The target was a LytTR family transcriptional regulator DNA-binding domain-containing protein from Brevibacillus.

Target sequence: MSETIKITGIRVENGKVIEYRDFLFNDIYFVTSFRPPNSSTRILIFHTRYGEFQQVNTLDGIKNAWRDYGFLSLDTVNVVNVQAIVRIEEHMDQILAFFPDGTSTTISRKKYRKLKKTLGQITGDSK

Starting minibinder sequence: MEEEYQEIMREIKKLTGEMDSTDYYKILELLGQFEEYAKEGKPKEAEEKFEKALEVFEKIEKSQ

A model of the two together, with the target as the first chain:
């Protein structure tokens, strides 16, 4: 395991780039993306223990590359550090994975059905 | 293409606290266009976009 692997993110607040931070895979809870207006570039949003950080990359680009570090796509909108999930809530219209800071992201019904046993083992919520 | 991204990230790091988000998102737009042209095998067009992204940094530094 390389201790020199760095994941770099940029914090943008109040119309300014205010922080540049390197962090480890275990600092990241989940990743989403957005596309700025008039851009073909997607911006990744890293949801981390330090807050939200941005990077130029794609969810497809990290989906396979980060699998060995415990990251899975649980919905088309995310790539999730599954070991960081603390709770899963099933609602009528969505399924949500929650993280230590109270943030959440979705799990598709299709993925949840395929992974329910695995996710139950990780969260300890197997019934 | 990794080298180009690392150069951009180093410039952003140098200007952290001094760069507004408008310039930041313009740089990201140009990098996206750079990546698309590079994937299409259009190296002259890709280089032009990368150079325009670097010009945004020069503009910021001159206005300081």
């Amino acid at each position: 395991m390389s201790e020199t692997i760095k994941i770099t993110g940029i914090r943008v607040e109040n119309g300014k780039v205010i922080e540049y931070r390197d962090f480890l895979f275990n600092d990241i809870y989940f990743v989403t993306s957005f596309r700025p207006p008039n851009s073909s570039t997607r911006i990744l949003i890293f949801h981390t223990r330090y807050g939200e950080f941005q990077q130029v990359n794609t969810l497809d680009g990290i989906k396979n590359a980060w699998r060995d570090y415990g990251f899975l796509s649980l919905d088309t909108v995310n790539v999730v550090n599954v070991q960081a999930i603390v709770r899963i809530e099933e609602h009528m219209d969505q399924i949500l994975a929650f993280f230590p800071d109270g943030t959440s992201t979705t799990i598709s019904r299709k993925k949840y059905r395929k992974l329910k046993k695995t996710l139950g083992q990780i969260t300890g919520d197997s019934k | 293409m990794e080298e180009e991204y690392q150069e951009i990230m180093r410039e952003i790091k140098k200007l952290t606290g001094e760069m507004d988000s408008t310039d930041y998102y313009k740089i990201l737009e140009l990098l996206g266009q750079f990546e698309e042209y590079a994937k299409e095998g259009k190296p002259k067009e890709a280089e032009e976009k990368f150079e325009k992204a670097l010009e945004v940094f020069e503009k910021i530094e001159k206005s300081q």

All structures and outcomes described here were computed, by predicting each complex and assessing its interface, rather than measured.

Swapping the binder's tyrosine 25 to methionine was predicted to weaken binding. From the second helix, Tyr25 had rested against target Phe34 and Pro36 and hydrogen-bonded to Gln54. The mutant could not be placed reliably, but losing both the ring and its hydroxyl was a plausible cause.

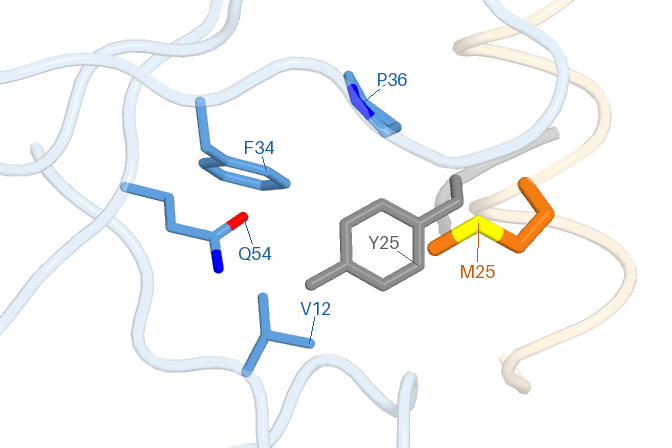
Tyrosine 25 to methionine, with the old side chain gray, the new one orange, and target Val12, Phe34, Pro36 and Gln54 blue. In every panel, a dashed line is a polar contact in that particular model; some don't hold up in repeat predictions, and the text doesn't count them.

Changing tyrosine 5 to lysine and threonine 16 to alanine in the starting design was computed to be unfavorable. Tyr5, in the first helix, had touched target Val56, while Thr16, in the loop between the helices, had lain against target Ile18 and Glu19. Either swap could have cost packing, and no dependable model of the complex emerged.

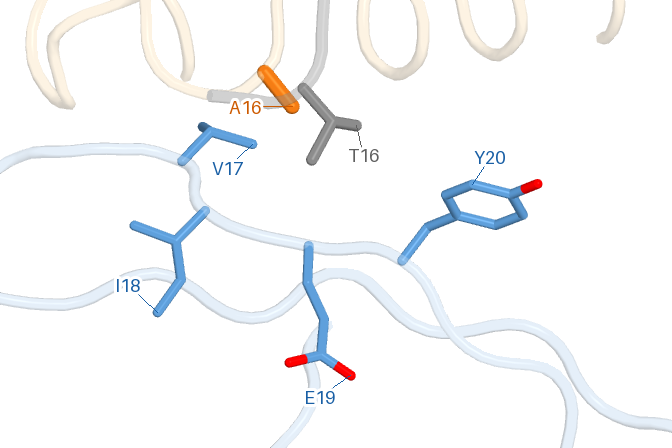
Threonine 16 to alanine, beside target Val17, Ile18, Glu19 and Tyr20.

Taking leucine 28 to tyrosine was expected to reduce affinity relative to the start. Leu28, on the second helix, had met target Ile43 and Val56. A larger ring with a polar tip may have suited this aliphatic patch poorly, though the mutant's position was uncertain.

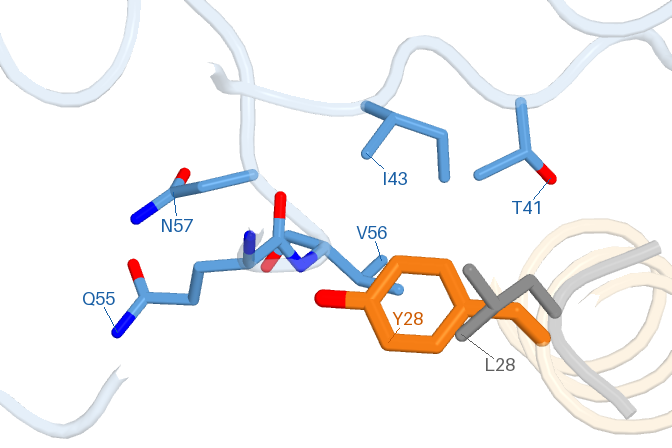
Leucine 28 to tyrosine, laid onto the earlier design's pose, near target Ile43, Gln55 and Val56.

The swap of tyrosine 24 to phenylalanine was predicted to strengthen binding. This second-helix ring kept its contacts with target Ile10, Val12 and Val17 and gave up a hydrogen bond to Gln54, suggesting that the hydroxyl was a poor bargain in such nonpolar surroundings. Elsewhere, binder Tyr25 gained packing against target Gln54 and binder Glu29 a hydrogen bond to target Ser40, while the side chain of binder Ser21 lost its bond to the backbone of target Gly15. This mutant became the best design so far.

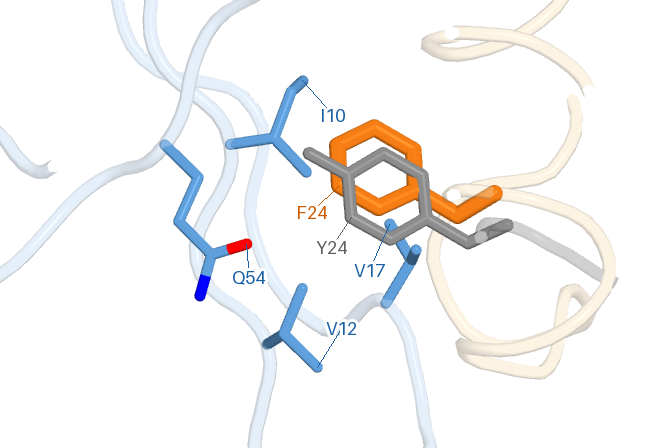
Tyrosine 24 to phenylalanine, among target Ile10, Val12, Val17 and Gln54.

On that background, glycine 17 to alanine with aspartate 20 to leucine was computed to be strongly unfavorable. In the binder's loop, Gly17 had formed a backbone-to-backbone hydrogen bond with target Val17, whereas Asp20 had only grazed target Gly15, Lys16 and Val17. Glycine may have allowed a backbone shape that alanine resists, but the swaps were not separated and the mutant had no clear binding mode.

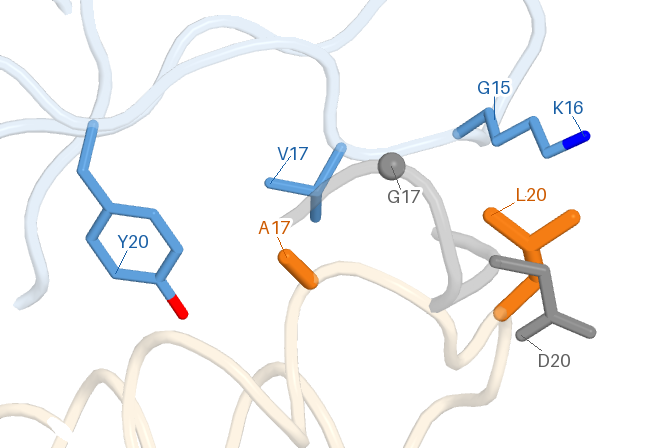
Glycine 17 to alanine and aspartate 20 to leucine, with target Gly15, Lys16, Val17 and Tyr20.

A mutant combining threonine 16 to glycine and serine 21 to glutamine was expected to reduce affinity greatly. Ser21, at the start of the second helix, had sat against target Gly15, their backbones hydrogen-bonded. Glutamine might have crowded that close approach, and glycine left no side chain to meet target Ile18 and Glu19. The modelled complex was too uncertain to confirm either idea.

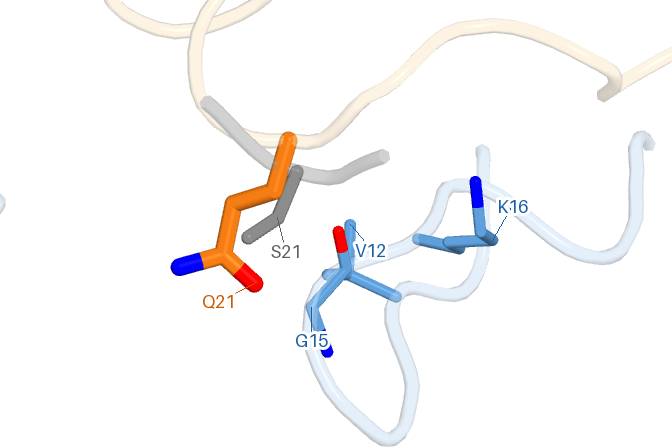
Serine 21 to glutamine, near target Val12, Gly15 and Lys16.

Pairing tyrosine 5 to lysine with phenylalanine 24 to tyrosine was predicted to weaken binding. Tyr5 had only brushed target Gln55 and Val56 in the best design so far. The mutant lacked a trustworthy placement, but restoring the hydroxyl to the ring that met target Ile10, Val12 and Val17 reversed an earlier gain and could have explained the loss alone.

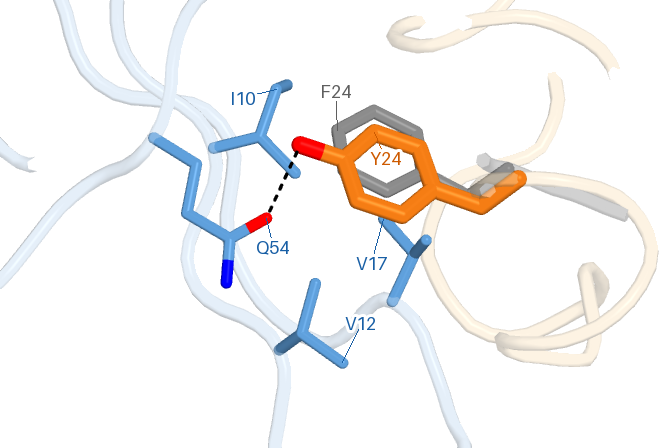
Phenylalanine 24 to tyrosine, with target Ile10, Val12, Val17 and Gln54.

Together, threonine 16 to valine and glutamate 29 to aspartate were expected to enhance affinity. Valine, shaped like threonine but nonpolar, kept the contacts with target Ile18 and Glu19 and also reached Tyr20. On the second helix, Glu29 had hydrogen-bonded to target Ser40 and touched Thr41. The shorter Asp29 nestled against target Ser39 and Thr41 and bonded to both the side chains and the backbone of Ser40 and Thr41, apparently a better fit for this polar loop. Either swap could have supplied the gain, and both were carried forward.

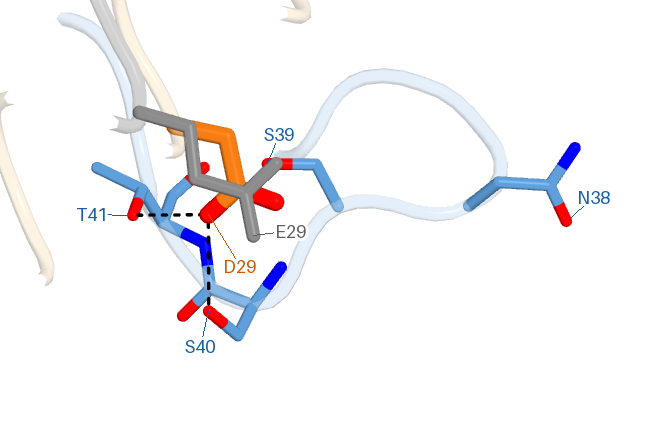
Glutamate 29 to aspartate, beside target Asn38, Ser39, Ser40 and Thr41.

Aspartate 20 to methionine, made with leucine 31 to methionine, was computed to be highly unfavorable. In the best design so far, Asp20 had formed a salt bridge with target Lys16, and Leu31, on the second helix, had leaned on target Val56. Methionine could not supply the charge and may have packed less snugly than leucine, although the new contacts could not be established.

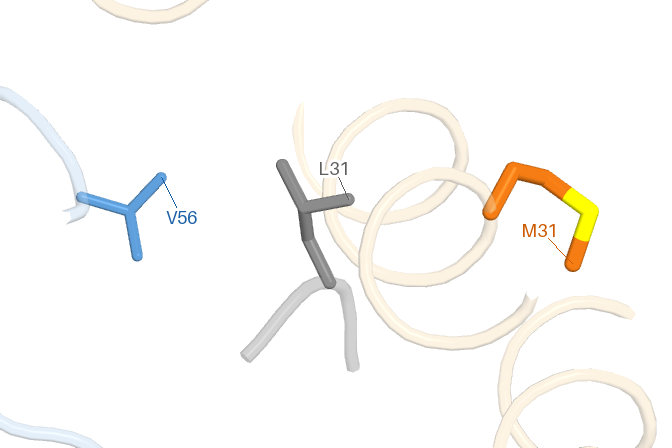
Leucine 31 to methionine, overlaid on the earlier design's pose, with target Val56.

Swapping valine 16 to leucine and tyrosine 25 to isoleucine was predicted to weaken binding sharply. No convincing complex resulted. Isoleucine lacked the ring that had covered target Phe34, Pro36 and Gln54 and the hydroxyl for bonding to Gln54, echoing the methionine swap at that position. Leucine may also have been too long for valine's place against target Ile18, Glu19 and Tyr20.

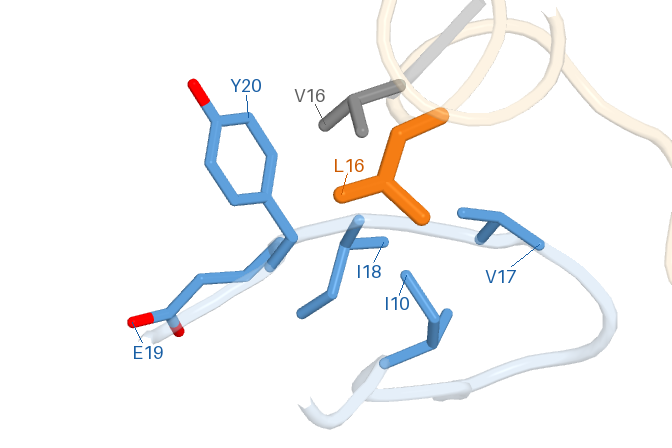
Valine 16 to leucine, laid onto the earlier design's pose, near target Ile18, Glu19 and Tyr20.

The mutant with lysine 13 to glutamate and leucine 28 to lysine was expected to reduce affinity substantially. Lys13, on the first helix, had lain against target Tyr20, and binder Leu28 against target Ile43. Reversing a charge beside the aromatic ring or adding one at the nonpolar patch could each have hurt, but how the mutant sat remained unresolved.

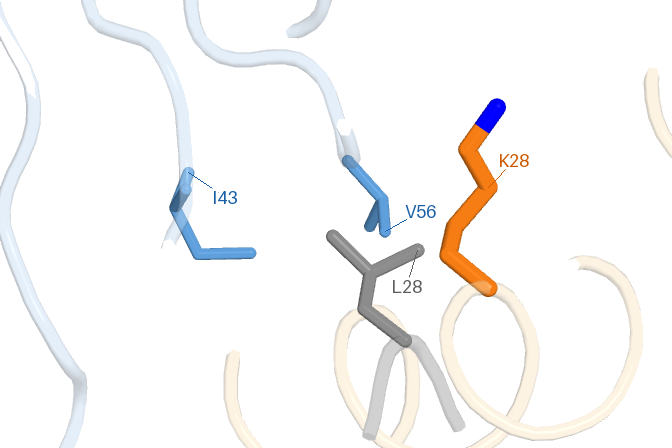
Leucine 28 to lysine, with target Ile43 and Val56.

Changing leucine 28 to phenylalanine and glutamine 33 to valine was computed to be very unfavorable. Phe28 retained target Ile43 and added Gln55 and Val56, while Val33, further along the helix, lost glutamine's faint contact with target Ser40 and Thr41. Binder Tyr5 also left target Val56, and the backbone of binder Asp29 lost its hydrogen bond to target Thr41. The ring may have gained its contacts at its neighbors' expense, though it was not tested alone.

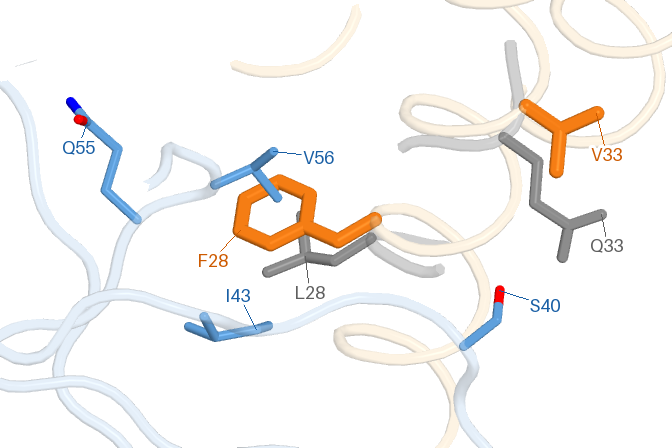
Leucine 28 to phenylalanine and glutamine 33 to valine, with target Ser40, Ile43, Gln55 and Val56.

Valine 16 to lysine plus glutamine 33 to tyrosine was predicted to weaken binding markedly. A long, charged side chain replaced the compact one against target Ile18, Glu19 and Tyr20, and a bulky ring replaced the glutamine that had skimmed target Ser40 and Thr41. Either might have fitted poorly, and there was no reliable structure to tell which.

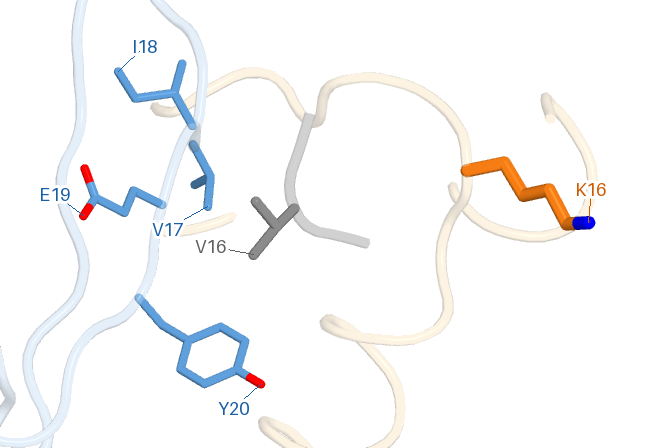
Valine 16 to lysine, superimposed on the earlier design's pose, beside target Val17, Ile18, Glu19 and Tyr20.

The single swap of methionine 19 to tyrosine was expected to reduce affinity severely. Met19, in the loop, had both packed against target Val17 and hydrogen-bonded to it through the backbone. The mutant's placement was doubtful, perhaps because a rigid ring could not fit where flexible methionine had let the backbones meet.

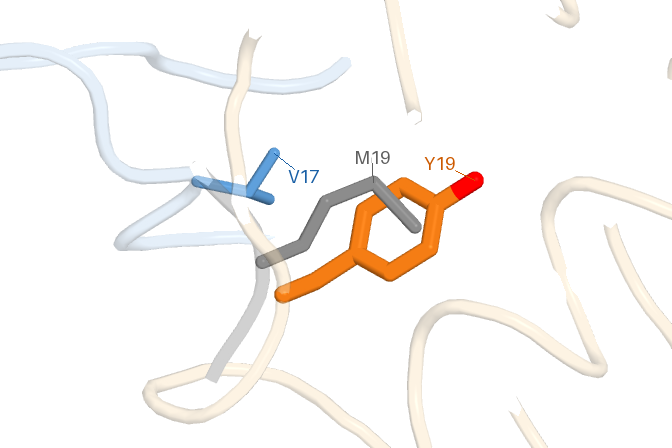
Methionine 19 to tyrosine, next to target Val17.

Leucine 28 to methionine, together with leucine 30 to phenylalanine, was computed to be favorable. Met28 met target Val56 where leucine had met Ile43, while position 30, on the same helix, had no lasting target contact before or after. Binder Met9 gained packing against target Tyr20, and binder Gln33 a hydrogen bond to target Ser40. A flexible, nonpolar chain may have suited position 28 better than rings or a charge had, though an indirect effect of Phe30 was possible. Both swaps entered the best design so far.

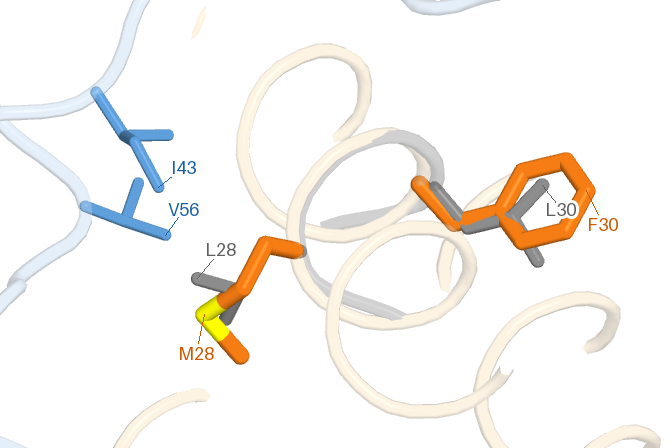
Leucine 28 to methionine and leucine 30 to phenylalanine, with target Ile43 and Val56.

Taking lysine 39 to serine was predicted to leave binding essentially unchanged. Neither side chain at this second-helix position engaged the target consistently, and the swap was not kept.

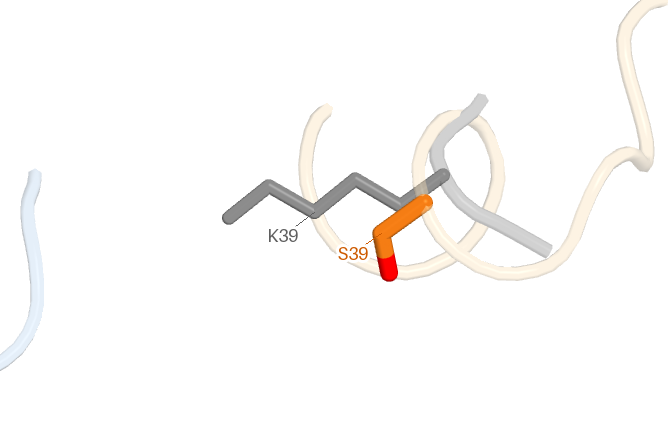
Lysine 39 to serine, with no target residue close enough to be drawn.

A mutant carrying methionine 9 to glutamate and serine 21 to lysine was expected to reduce affinity greatly. From the first helix, Met9 had covered target Ile10 and Tyr20, whereas Glu9 touched target Val56 instead. Lys21 preserved the packing and backbone bond with target Gly15 and added Val12. Binder Met28 gained target Ile43, but binder Tyr25 lost its packing against target Gln54, and binder Gln33 its bond to target Ser40. Losing methionine's nonpolar contacts seemed the likelier cause, although a cost from the longer side chain at position 21 could not be excluded.

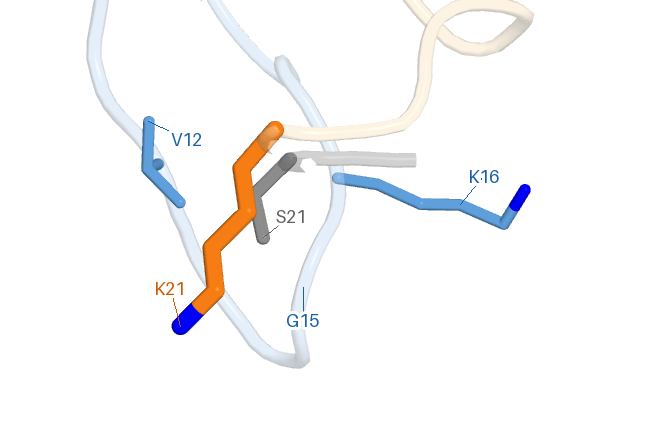
Serine 21 to lysine, near target Val12, Gly15 and Lys16.

Swapping tyrosine 5 to lysine and glutamate 35 to leucine was predicted to strengthen binding. Where Tyr5 had made only glancing contact, Lys5 lay along target Gln55 and Val56 and hydrogen-bonded to the Val56 backbone. Leu35, on the second helix, brought a nonpolar side chain against the same valine, which glutamate had scarcely reached. Binder Met28 gained target Ile43, while binder Asp20 lost its salt bridge to target Lys16. Since Lys5 had also appeared in unfavorable mutants, the gain may have depended on Leu35 or on the changed background. Both swaps were kept.

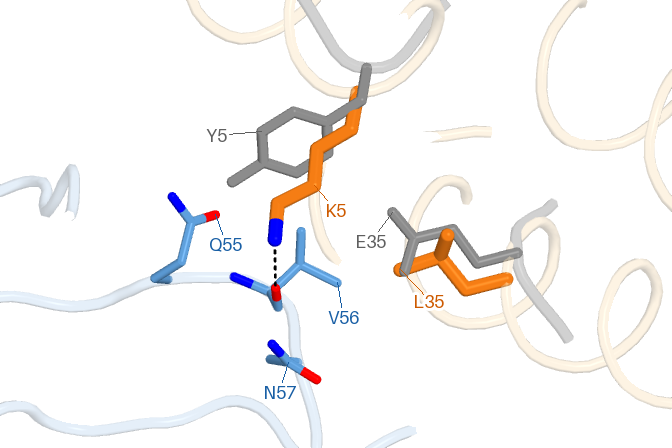
Tyrosine 5 to lysine and glutamate 35 to leucine, with target Gln55, Val56 and Asn57.

That mutant was the best design overall, differing from the start by Lys5, Val16, Phe24, Met28, Asp29, Phe30 and Leu35. Its interface was modelled with confidence, and it was predicted to bind far more strongly than the starting design.

Final sequence: MEEEKQEIMREIKKLVGEMDSTDFYKIMDFLGQFLEYAKEGKPKEAEEKFEKALEVFEKIEKSQ

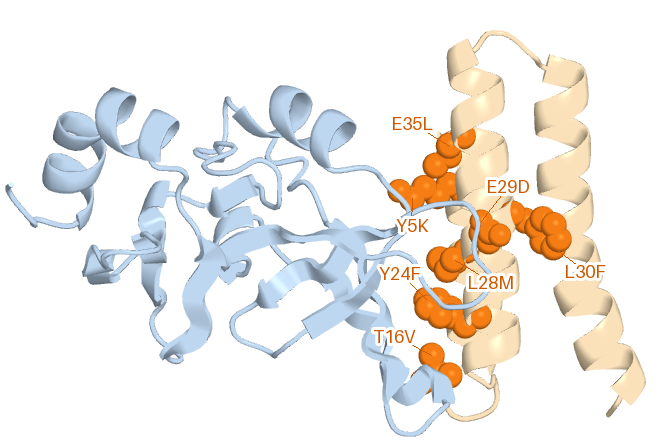
The whole final complex, with the target pale blue, the binder pale orange, and side chains that differ from the start as orange spheres.

Overall, the predictions favored nonpolar cover for the target's strands. Binder Met9, Ile12 and Phe24 gathered around target Ile10, with Phe24 extending to target Val12 and Val17, and binder Met9 and Lys13 meeting target Tyr20. A compact valine at binder position 16 rested on target Ile18 and Glu19. Alongside, the backbones of binder Gly17 and Met19 paired with target Val17, and that of binder Ser21 with target Gly15. Single swaps gave the clearest preferences: phenylalanine over tyrosine at binder position 24, methionine over tyrosine at 19, and tyrosine over methionine at 25, where the ring met target Phe34 and Pro36 and the hydroxyl could bond to Gln54.

Paired swaps, with less certain credit, favored a short acid at binder position 29 for the target's Ser39 to Thr41 loop, supported by binder Gln33. They also favored aliphatic side chains at binder positions 28 and 35, which joined Leu31 and Lys5 around target Ile43 and Val56. The predictions argued against tyrosine at binder position 28 and, more tentatively, against phenylalanine there, charges at 9, 16 or 28, shrinking or lengthening residue 16, enlarging Gly17 or Ser21, and making Asp20 nonpolar.